Substitutions in a nanobody against a four helix bundle protein

The site on this four helix bundle protein posed a mixed chemical problem. Its helices presented hydrophobic side chains alongside charged glutamates and lysine, while neighboring loops exposed backbone groups available for hydrogen bonding. A binder had to cover the nonpolar patches without leaving the polar groups short of partners. All structures and binding changes described here came from a computational model that evaluated predicted interfaces, and none was measured.

Target sequence: MAARHNFRKLTIWKEGIELAKETYSTTKIFPTSETYSLTSQMQMCAVSIPSNIAEGTAKRTGKHFLQYLDNSLGSAFEWETQLIIAFEIGYVSKETFKHLERKVQSIQGMITRFIENIEKNIS

Starting nanobody (VHH) sequence: QVQLVESGGGLVQAGGSLRLSCAASGFTDPVWRMEWYRQAPGKEREGLAFILGNGHGTRYADSVKGRFTISRDNAKNTVYLQMNSLKPEDTAVYYCNVELKLGFGDVDSYWGQGTQVTVSA

This is the structural model for those sequences.
């Protein structure tokens, strides 16, 4: 029986969970007009990052796993774009923006390196 | 030279009220974003409410919703935090953050020195 990644032990999954937690905290003070707009979009996007990682670990091939890791990375870029929008319209302070930007860019880098490692294992 | 003057802190009994002020001076550009934060000993700094120059963006942390009100007076370049129904857990140092938007991605951010609020049982 082939061993499968335990997604709960993956750093990228743990960091994705933490980003999602900080997203909920950060968006709580966004204007109520955003409840079904930017707030909802950022929360859903943040949840997608660790969700795609976890789902990918259930896939039977490294190629299918990579597809889900690509989806997770795409969500991380989408989330960063949403953070930039929030910053540009004044919903987050410069301090909060810099903190969250560093976190999401770190997650993007870790996912990218994880993808590269999986690619080496299937070549 | 940019200066922020915070005032209005102090000791108050539970159930009481305080009004914090943060007066901004020395800016040549309109103040874009003002926010109140607080930090209790051993806890992380908590954002409470922010307000934009046009009055938009006023929303409150759940811990203070219904009790605190942020407002601003653009003529005086001053932001206020009206704190009602104060509880001992509101005891913290309260900070004013003021920001200027200079262009895309270009924001200057200034912090006040903080003012202590202590709520006795």
């Amino acid at each position: 029986m082939a061993a499968r990644h335990n997604f709960r032990k993956l750093t990228i999954w743990k960091e994705g969970i933490e980003l999602a937690k900080e997203t909920y905290s950060t968006t709580k003070i966004f204007p109520t007009s955003e409840t079904y707009s930017l707030t909802s979009q950022m929360q859903m996007c943040a949840v997608s990052i660790p969700s795609n990682i976890a789902e990918g670990t259930a896939k039977r091939t490294g190629k299918h796993f990579l597809q889900y890791l690509d989806n997770s990375l795409g969500s991380a870029f989408e989330w960063e774009t949403q953070l930039i929008i929030a910053f540009e319209i004044g919903y987050v302070s410069k301090e909060t923006f810099k903190h969250l930007e560093r976190k999401v860019q770190s997650i993007q880098g870790m996912i990218t390196r994880f993808i590269e490692n999986i690619e080496k294992n299937i070549s | 030279q940019v200066q922020l003057v915070e005032s209005g802190g102090g000791l108050v009994q539970a159930g009481g009220s305080l009004r914090l002020s943060c007066a901004a001076s020395g800016f040549t550009d309109p103040v874009w974003r003002m926010e109140w934060y607080r930090q209790a000993p051993g806890k992380e700094r908590e954002g409470l409410a922010f307000i934009l120059g046009n009055g938009h963006g006023t929303r409150y942390a759940d811990s203070v919703k219904g009790r605190f009100t942020i407002s601003r007076d653009n003529a005086k370049n001053t932001v206020y935090l009206q704190m009602n129904s104060l509880k001992p857990e509101d005891t913290a140092v309260y900070y004013c953050n003021v920001e200027l938007k200079l262009g895309f991605g270009d924001v200057d951010s200034y912090w006040g020195q903080g003012t202590q609020v202590t709520v006795s049982a």

Residues are numbered sequentially along each chain, not by an antibody scheme. Each step was made on, and compared with, the parent sequence, meaning the best design up to that point.

In the starting model, the binder's CDR1 residues Trp32 and Arg33 covered the target from Glu88 to Ser93. CDR2 faced the target loops around Pro31 and Gly90, CDR3 ran past target Phe87, Glu88 and Lys94, and framework Arg45 formed a salt bridge with target Glu95.

The first step, L52T in CDR2, scored far below the parent sequence. Binder Leu52 had rested against target Gly90, and with threonine the model found no reliable binding arrangement. The shorter, more polar side chain probably covered this loop poorly.

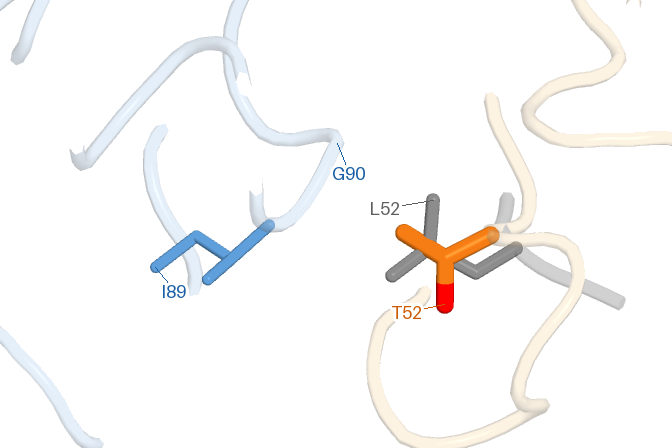
L52T near target Ile89 and Gly90, with the old side chain in gray, the new one in orange and target residues in blue. In every panel, a dashed line is a polar contact in that particular model; the text follows the consensus of the predictions, so the two can differ.

N97G/K101E, both in CDR3, was predicted to bind far more weakly. Binder Asn97 had only grazed target Ser93, whereas Lys101 had formed a salt bridge with target Glu88. The variant could not be placed with confidence. Setting one carboxylate opposite another was a likely cause, although the substitutions were not tested separately.

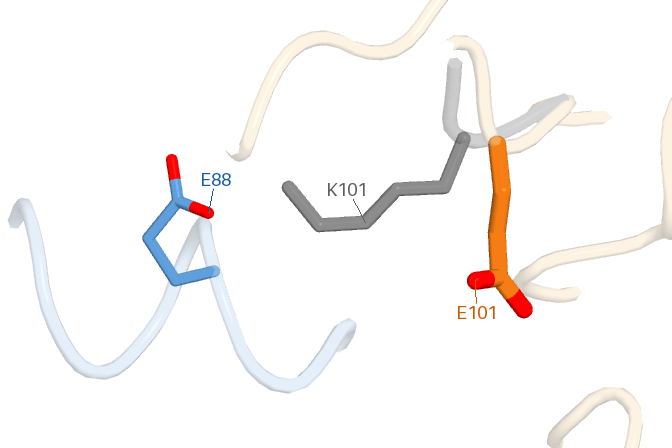
K101E beside target Glu88, with the variant laid onto the earlier design's pose.

L52N/S109G was far inferior by the score. It replaced the leucine against target Gly90 with a polar amide and removed the CDR3 serine side chain that lay against target Lys94. No dependable pose emerged, and either loss could have been responsible.

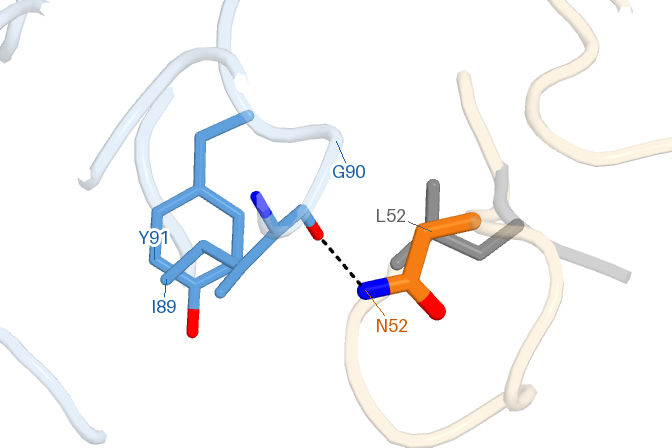
L52N near target Ile89, Gly90 and Tyr91.

V107L in CDR3 was expected to reduce affinity greatly. Binder Val107 had packed against target Phe87 while its backbone hydrogen bonded to target Lys94. Leucine left the binding mode uncertain despite being hydrophobic too, suggesting that the space suited a compact, beta-branched residue.

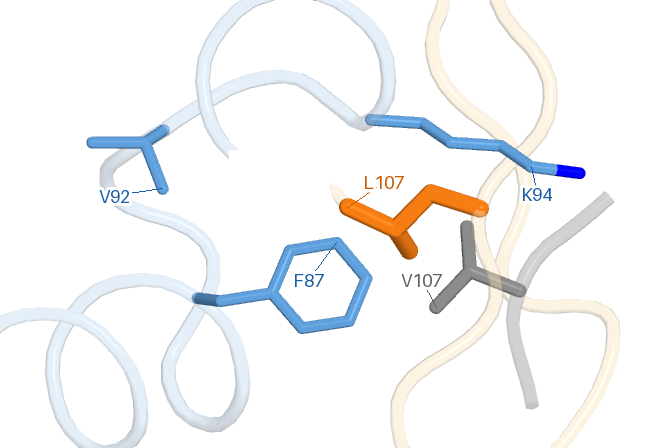
V107L among target Phe87, Val92 and Lys94.

S109E also scored far below the parent sequence. A glutamate in place of the serine beside target Lys94 might have offered a salt bridge, but the model settled on no convincing complex. The position may have had too little room for a long, charged side chain.

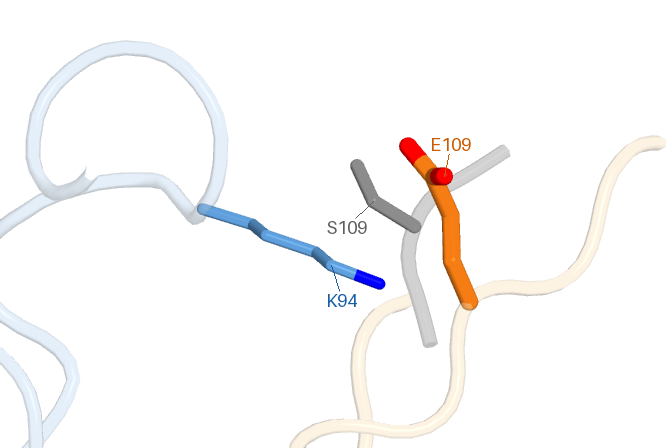
S109E next to target Lys94.

G105Y in CDR3 was predicted to bind more tightly. The glycine had contributed only a backbone hydrogen bond to target Glu88. Tyrosine kept that bond, packed against target Ile84 and Phe97, and hydrogen bonded to target Glu101. Covering unused hydrophobic surface probably outweighed the loss of packing between binder Arg59 and target Phe30. This variant became the parent sequence.

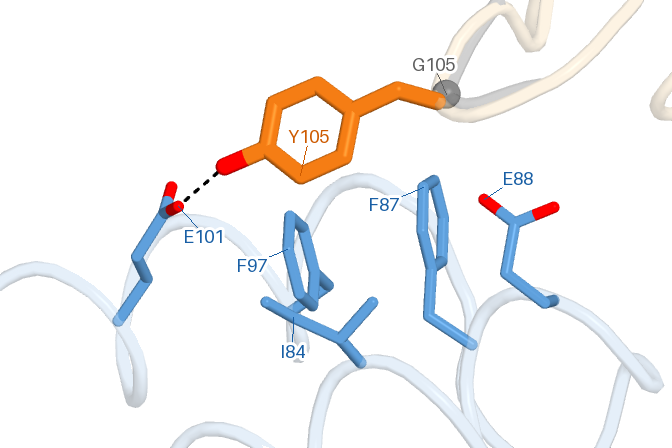
G105Y with target Ile84, Phe87, Glu88, Phe97 and Glu101.

F50V in CDR2 scored above the parent sequence and was carried forward. Phenylalanine had lain against target Ile29 and Tyr91, while valine scarcely reached Ile29. Its neighbors, however, found new partners: binder Leu52 traded target Gly90 for Pro31, Gly53 made a backbone-to-backbone hydrogen bond with target Gly90, and His56 met target Tyr91. Removing the ring apparently let CDR2 settle more favorably against the target loops.

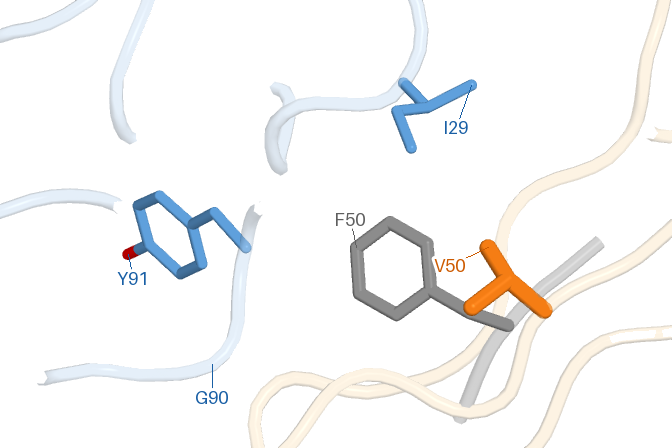
F50V near target Ile29, Gly90 and Tyr91.

K101R/G103S in CDR3 was predicted to bind far more weakly. Arginine kept the salt bridge to target Glu88 and added packing and a hydrogen bond to that residue's backbone. Serine made no stable contact, where glycine had just brushed Glu88. Elsewhere, binder Arg33 lost its hydrogen bond to the backbone of target Tyr91, and the new contacts of Leu52 and Gly53 disappeared. The local gain seemed to come at the expense of the wider fit, though neither substitution could be singled out.

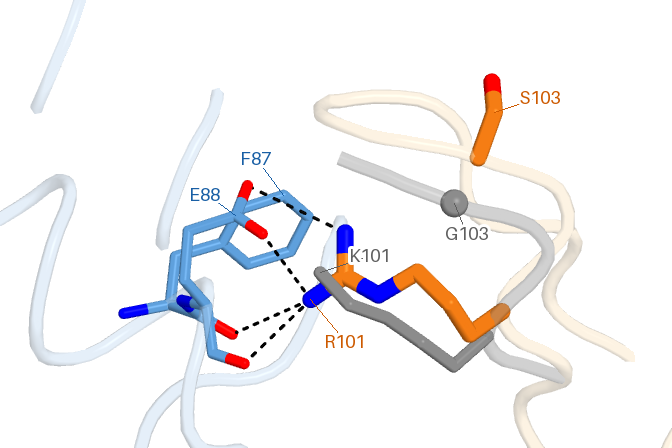
K101R/G103S near target Phe87 and Glu88.

N54D/Y105L was superior by the score and became the parent sequence. In CDR2, aspartate remained as marginal to target Ile89 as asparagine had been. Leucine at binder position 105 gave up the hydrogen bond to target Glu101, but kept the backbone bond to Glu88 and the contacts with Ile84 and Phe97, and added packing against Phe87 and Glu88. A fuller nonpolar fit was a plausible explanation, but a contribution from N54D could not be excluded.

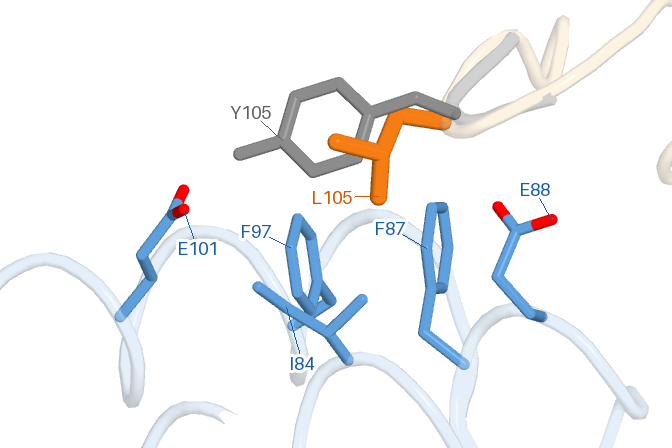
Y105L with target Ile84, Phe87, Glu88, Phe97 and Glu101.

F104D in CDR3 was expected to reduce affinity sharply. The phenylalanine had covered target Ile84 and Glu88, whereas aspartate brought a negative charge close to Glu88. Binder Leu105 also lost contact with target Ile84 and Phe97. Repulsion and lost hydrophobic cover probably unsettled this stretch of the loop together.

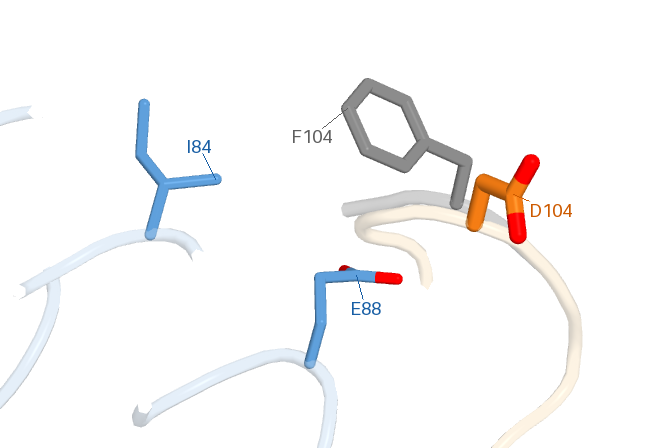
F104D beside target Ile84 and Glu88.

L105P scored far below the parent sequence. Leucine had combined packing on the target's hydrophobic patch with a backbone hydrogen bond to Glu88, and the proline variant had no trustworthy pose. Proline lacks a backbone NH and restricts loop shape, so it may have broken an interaction that glycine, tyrosine and leucine all supported.

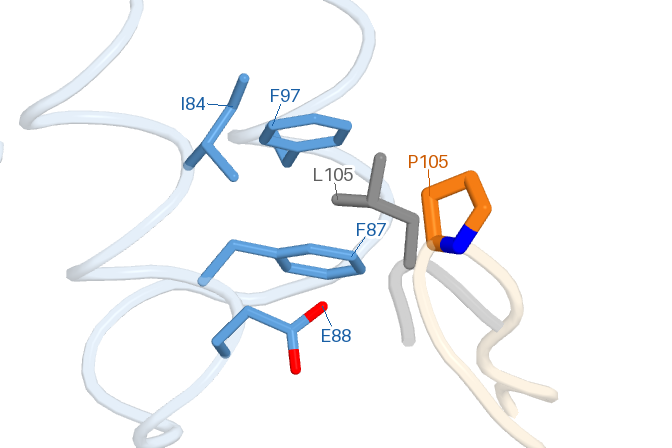
L105P among target Ile84, Phe87, Glu88 and Phe97.

G103Q was inferior by the score. The glycine had been only marginally in contact with target Glu88, and glutamine found no lasting partner. The contacts did little to explain the decline, but the loop may have needed glycine's backbone freedom.

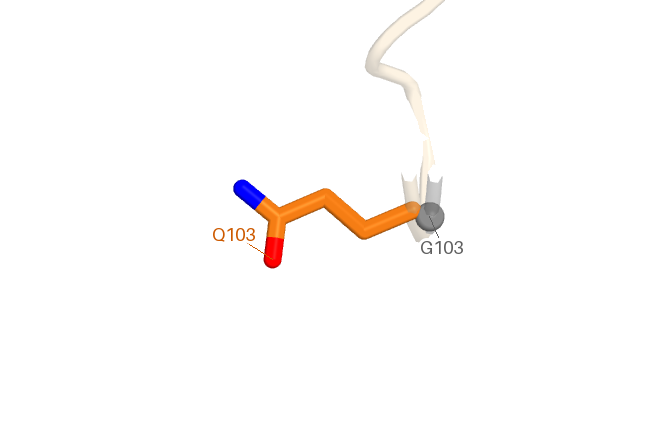
G103Q, with no target residue close enough to be drawn.

L52F/S109A scored about level with the parent sequence and was not kept. Phenylalanine preserved leucine's contacts with target Pro31 and Tyr91 and added Phe30, while alanine lay against target Lys94 as serine had. Binder Asp62 gained a salt bridge with target Lys28, but Trp32 lost contact with target Glu88. Both substitutions appeared tolerable, although opposing effects could have canceled.

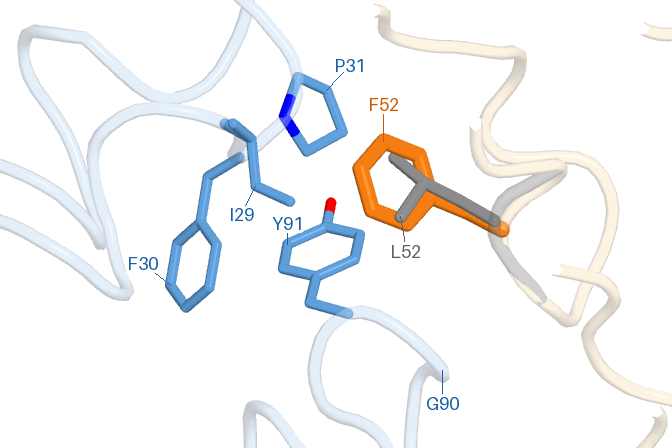
L52F with target Ile29, Phe30, Pro31, Gly90 and Tyr91.

S109G, this time alone, was predicted to bind far more weakly. The contact with target Lys94 vanished and the binder shifted, with its Trp32 leaving target Glu88 and Ile89 and its Arg33 leaving target Val92. Even a small side chain here seemed to help hold the whole nanobody in place.

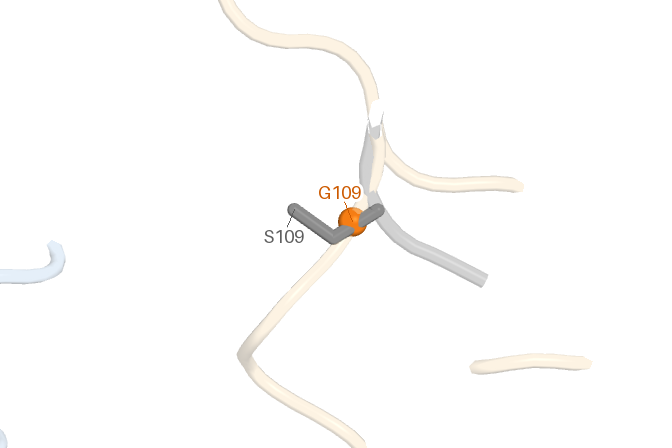
S109G, with the old binder laid onto the new pose and no target residue close enough to be drawn.

S109Q was expected to reduce affinity. Glutamine still touched target Lys94, and binder Lys101 gained packing against target Glu88, but the salt bridge from binder Arg45 to target Glu95 was lost. As with glutamate, the longer side chain may have been hard to accommodate.

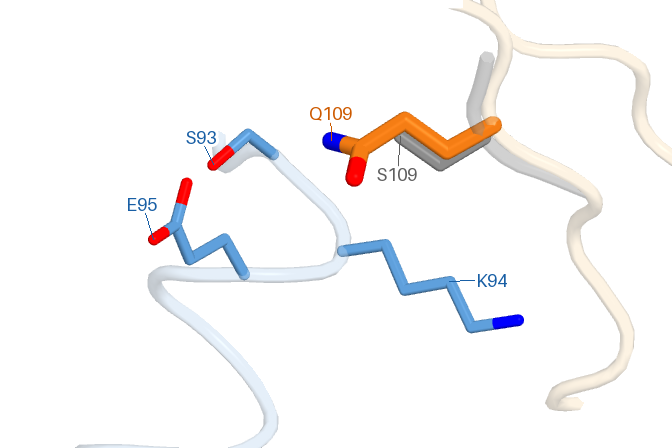
S109Q near target Ser93, Lys94 and Glu95.

G103Y scored below the parent sequence. The glycine's faint contact with target Glu88 was lost, and the ring formed no steady contact in return. Unlike tyrosine at position 105, it appeared to have no target surface to cover.

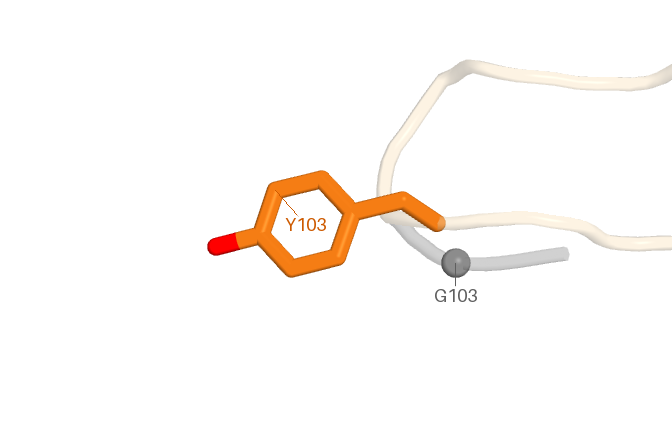
G103Y, with no target residue near enough to be shown.

G103H was likewise inferior by the score. Histidine skimmed target Glu88 much as glycine had, so the contacts offered no explanation. Every replacement tried here had accompanied a decline, consistent with a role for glycine in shaping the loop.

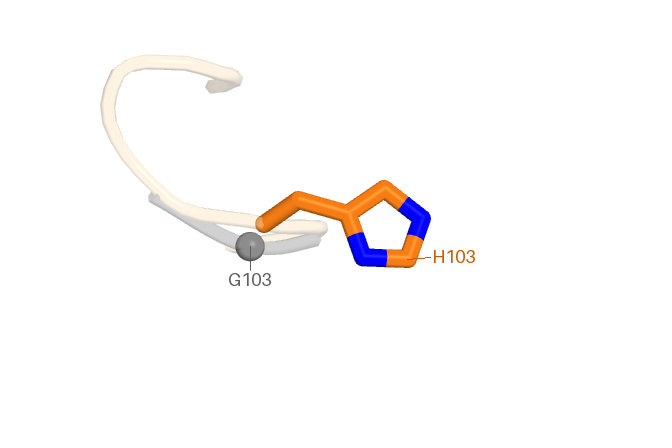
G103H, with no target residue within drawing distance.

D54L/V107T was predicted to bind more weakly. Leucine packed against target Ile89, which aspartate had hardly reached, and threonine retained valine's contact with target Phe87 and backbone bond to Lys94. Binder Ser109, however, lost its contact with Lys94. That loss, or a hydroxyl beside the Phe87 ring, may have mattered, but the substitutions' separate effects were unresolved.

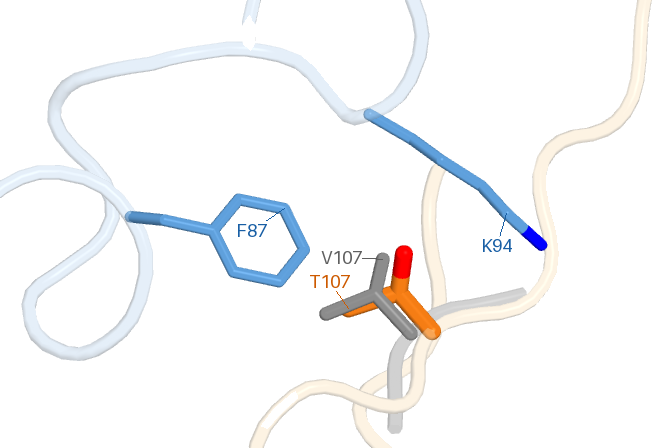
V107T beside target Phe87 and Lys94.

The best design overall came from the ninth step and differed from the start by F50V/N54D/G105L. It scored far above the starting nanobody, and its interface was predicted with confidence.

Final sequence: QVQLVESGGGLVQAGGSLRLSCAASGFTDPVWRMEWYRQAPGKEREGLAVILGDGHGTRYADSVKGRFTISRDNAKNTVYLQMNSLKPEDTAVYYCNVELKLGFLDVDSYWGQGTQVTVSA

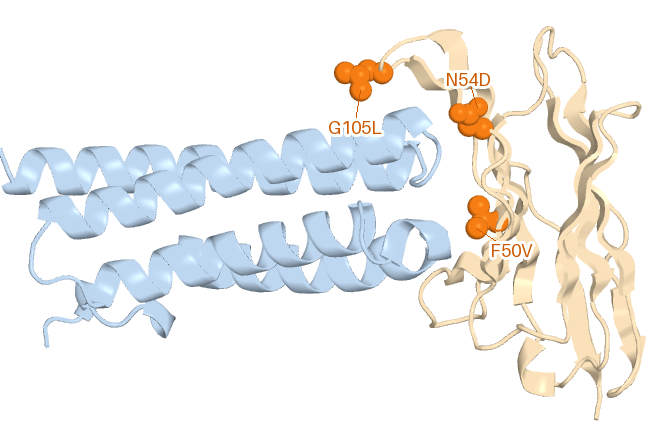
The final complex, with the target in pale blue, the binder in pale orange and side chains that differ from the start as orange spheres.

Taken together, the predictions favored hydrophobic cover of target Ile84, Phe87 and Phe97 by binder Phe104, Leu105 and a compact Val107, with backbone hydrogen bonds to target Glu88 and Lys94 intact. In CDR2 they favored valine over phenylalanine at position 50 and a sizable nonpolar residue at 52, facing target Pro31 and Tyr91. Binder Trp32 and Arg33 covered the target around Gly90, and Lys101 and Arg45 supplied positive charge opposite target Glu88 and Glu95. Position 103 did best as glycine, and position 109 with a small side chain, serine or possibly alanine. The predictions argued against acidic residues near target Glu88 and, on the binder, short polar residues at 52, proline at 105, leucine at 107, and either glycine or a long side chain at 109.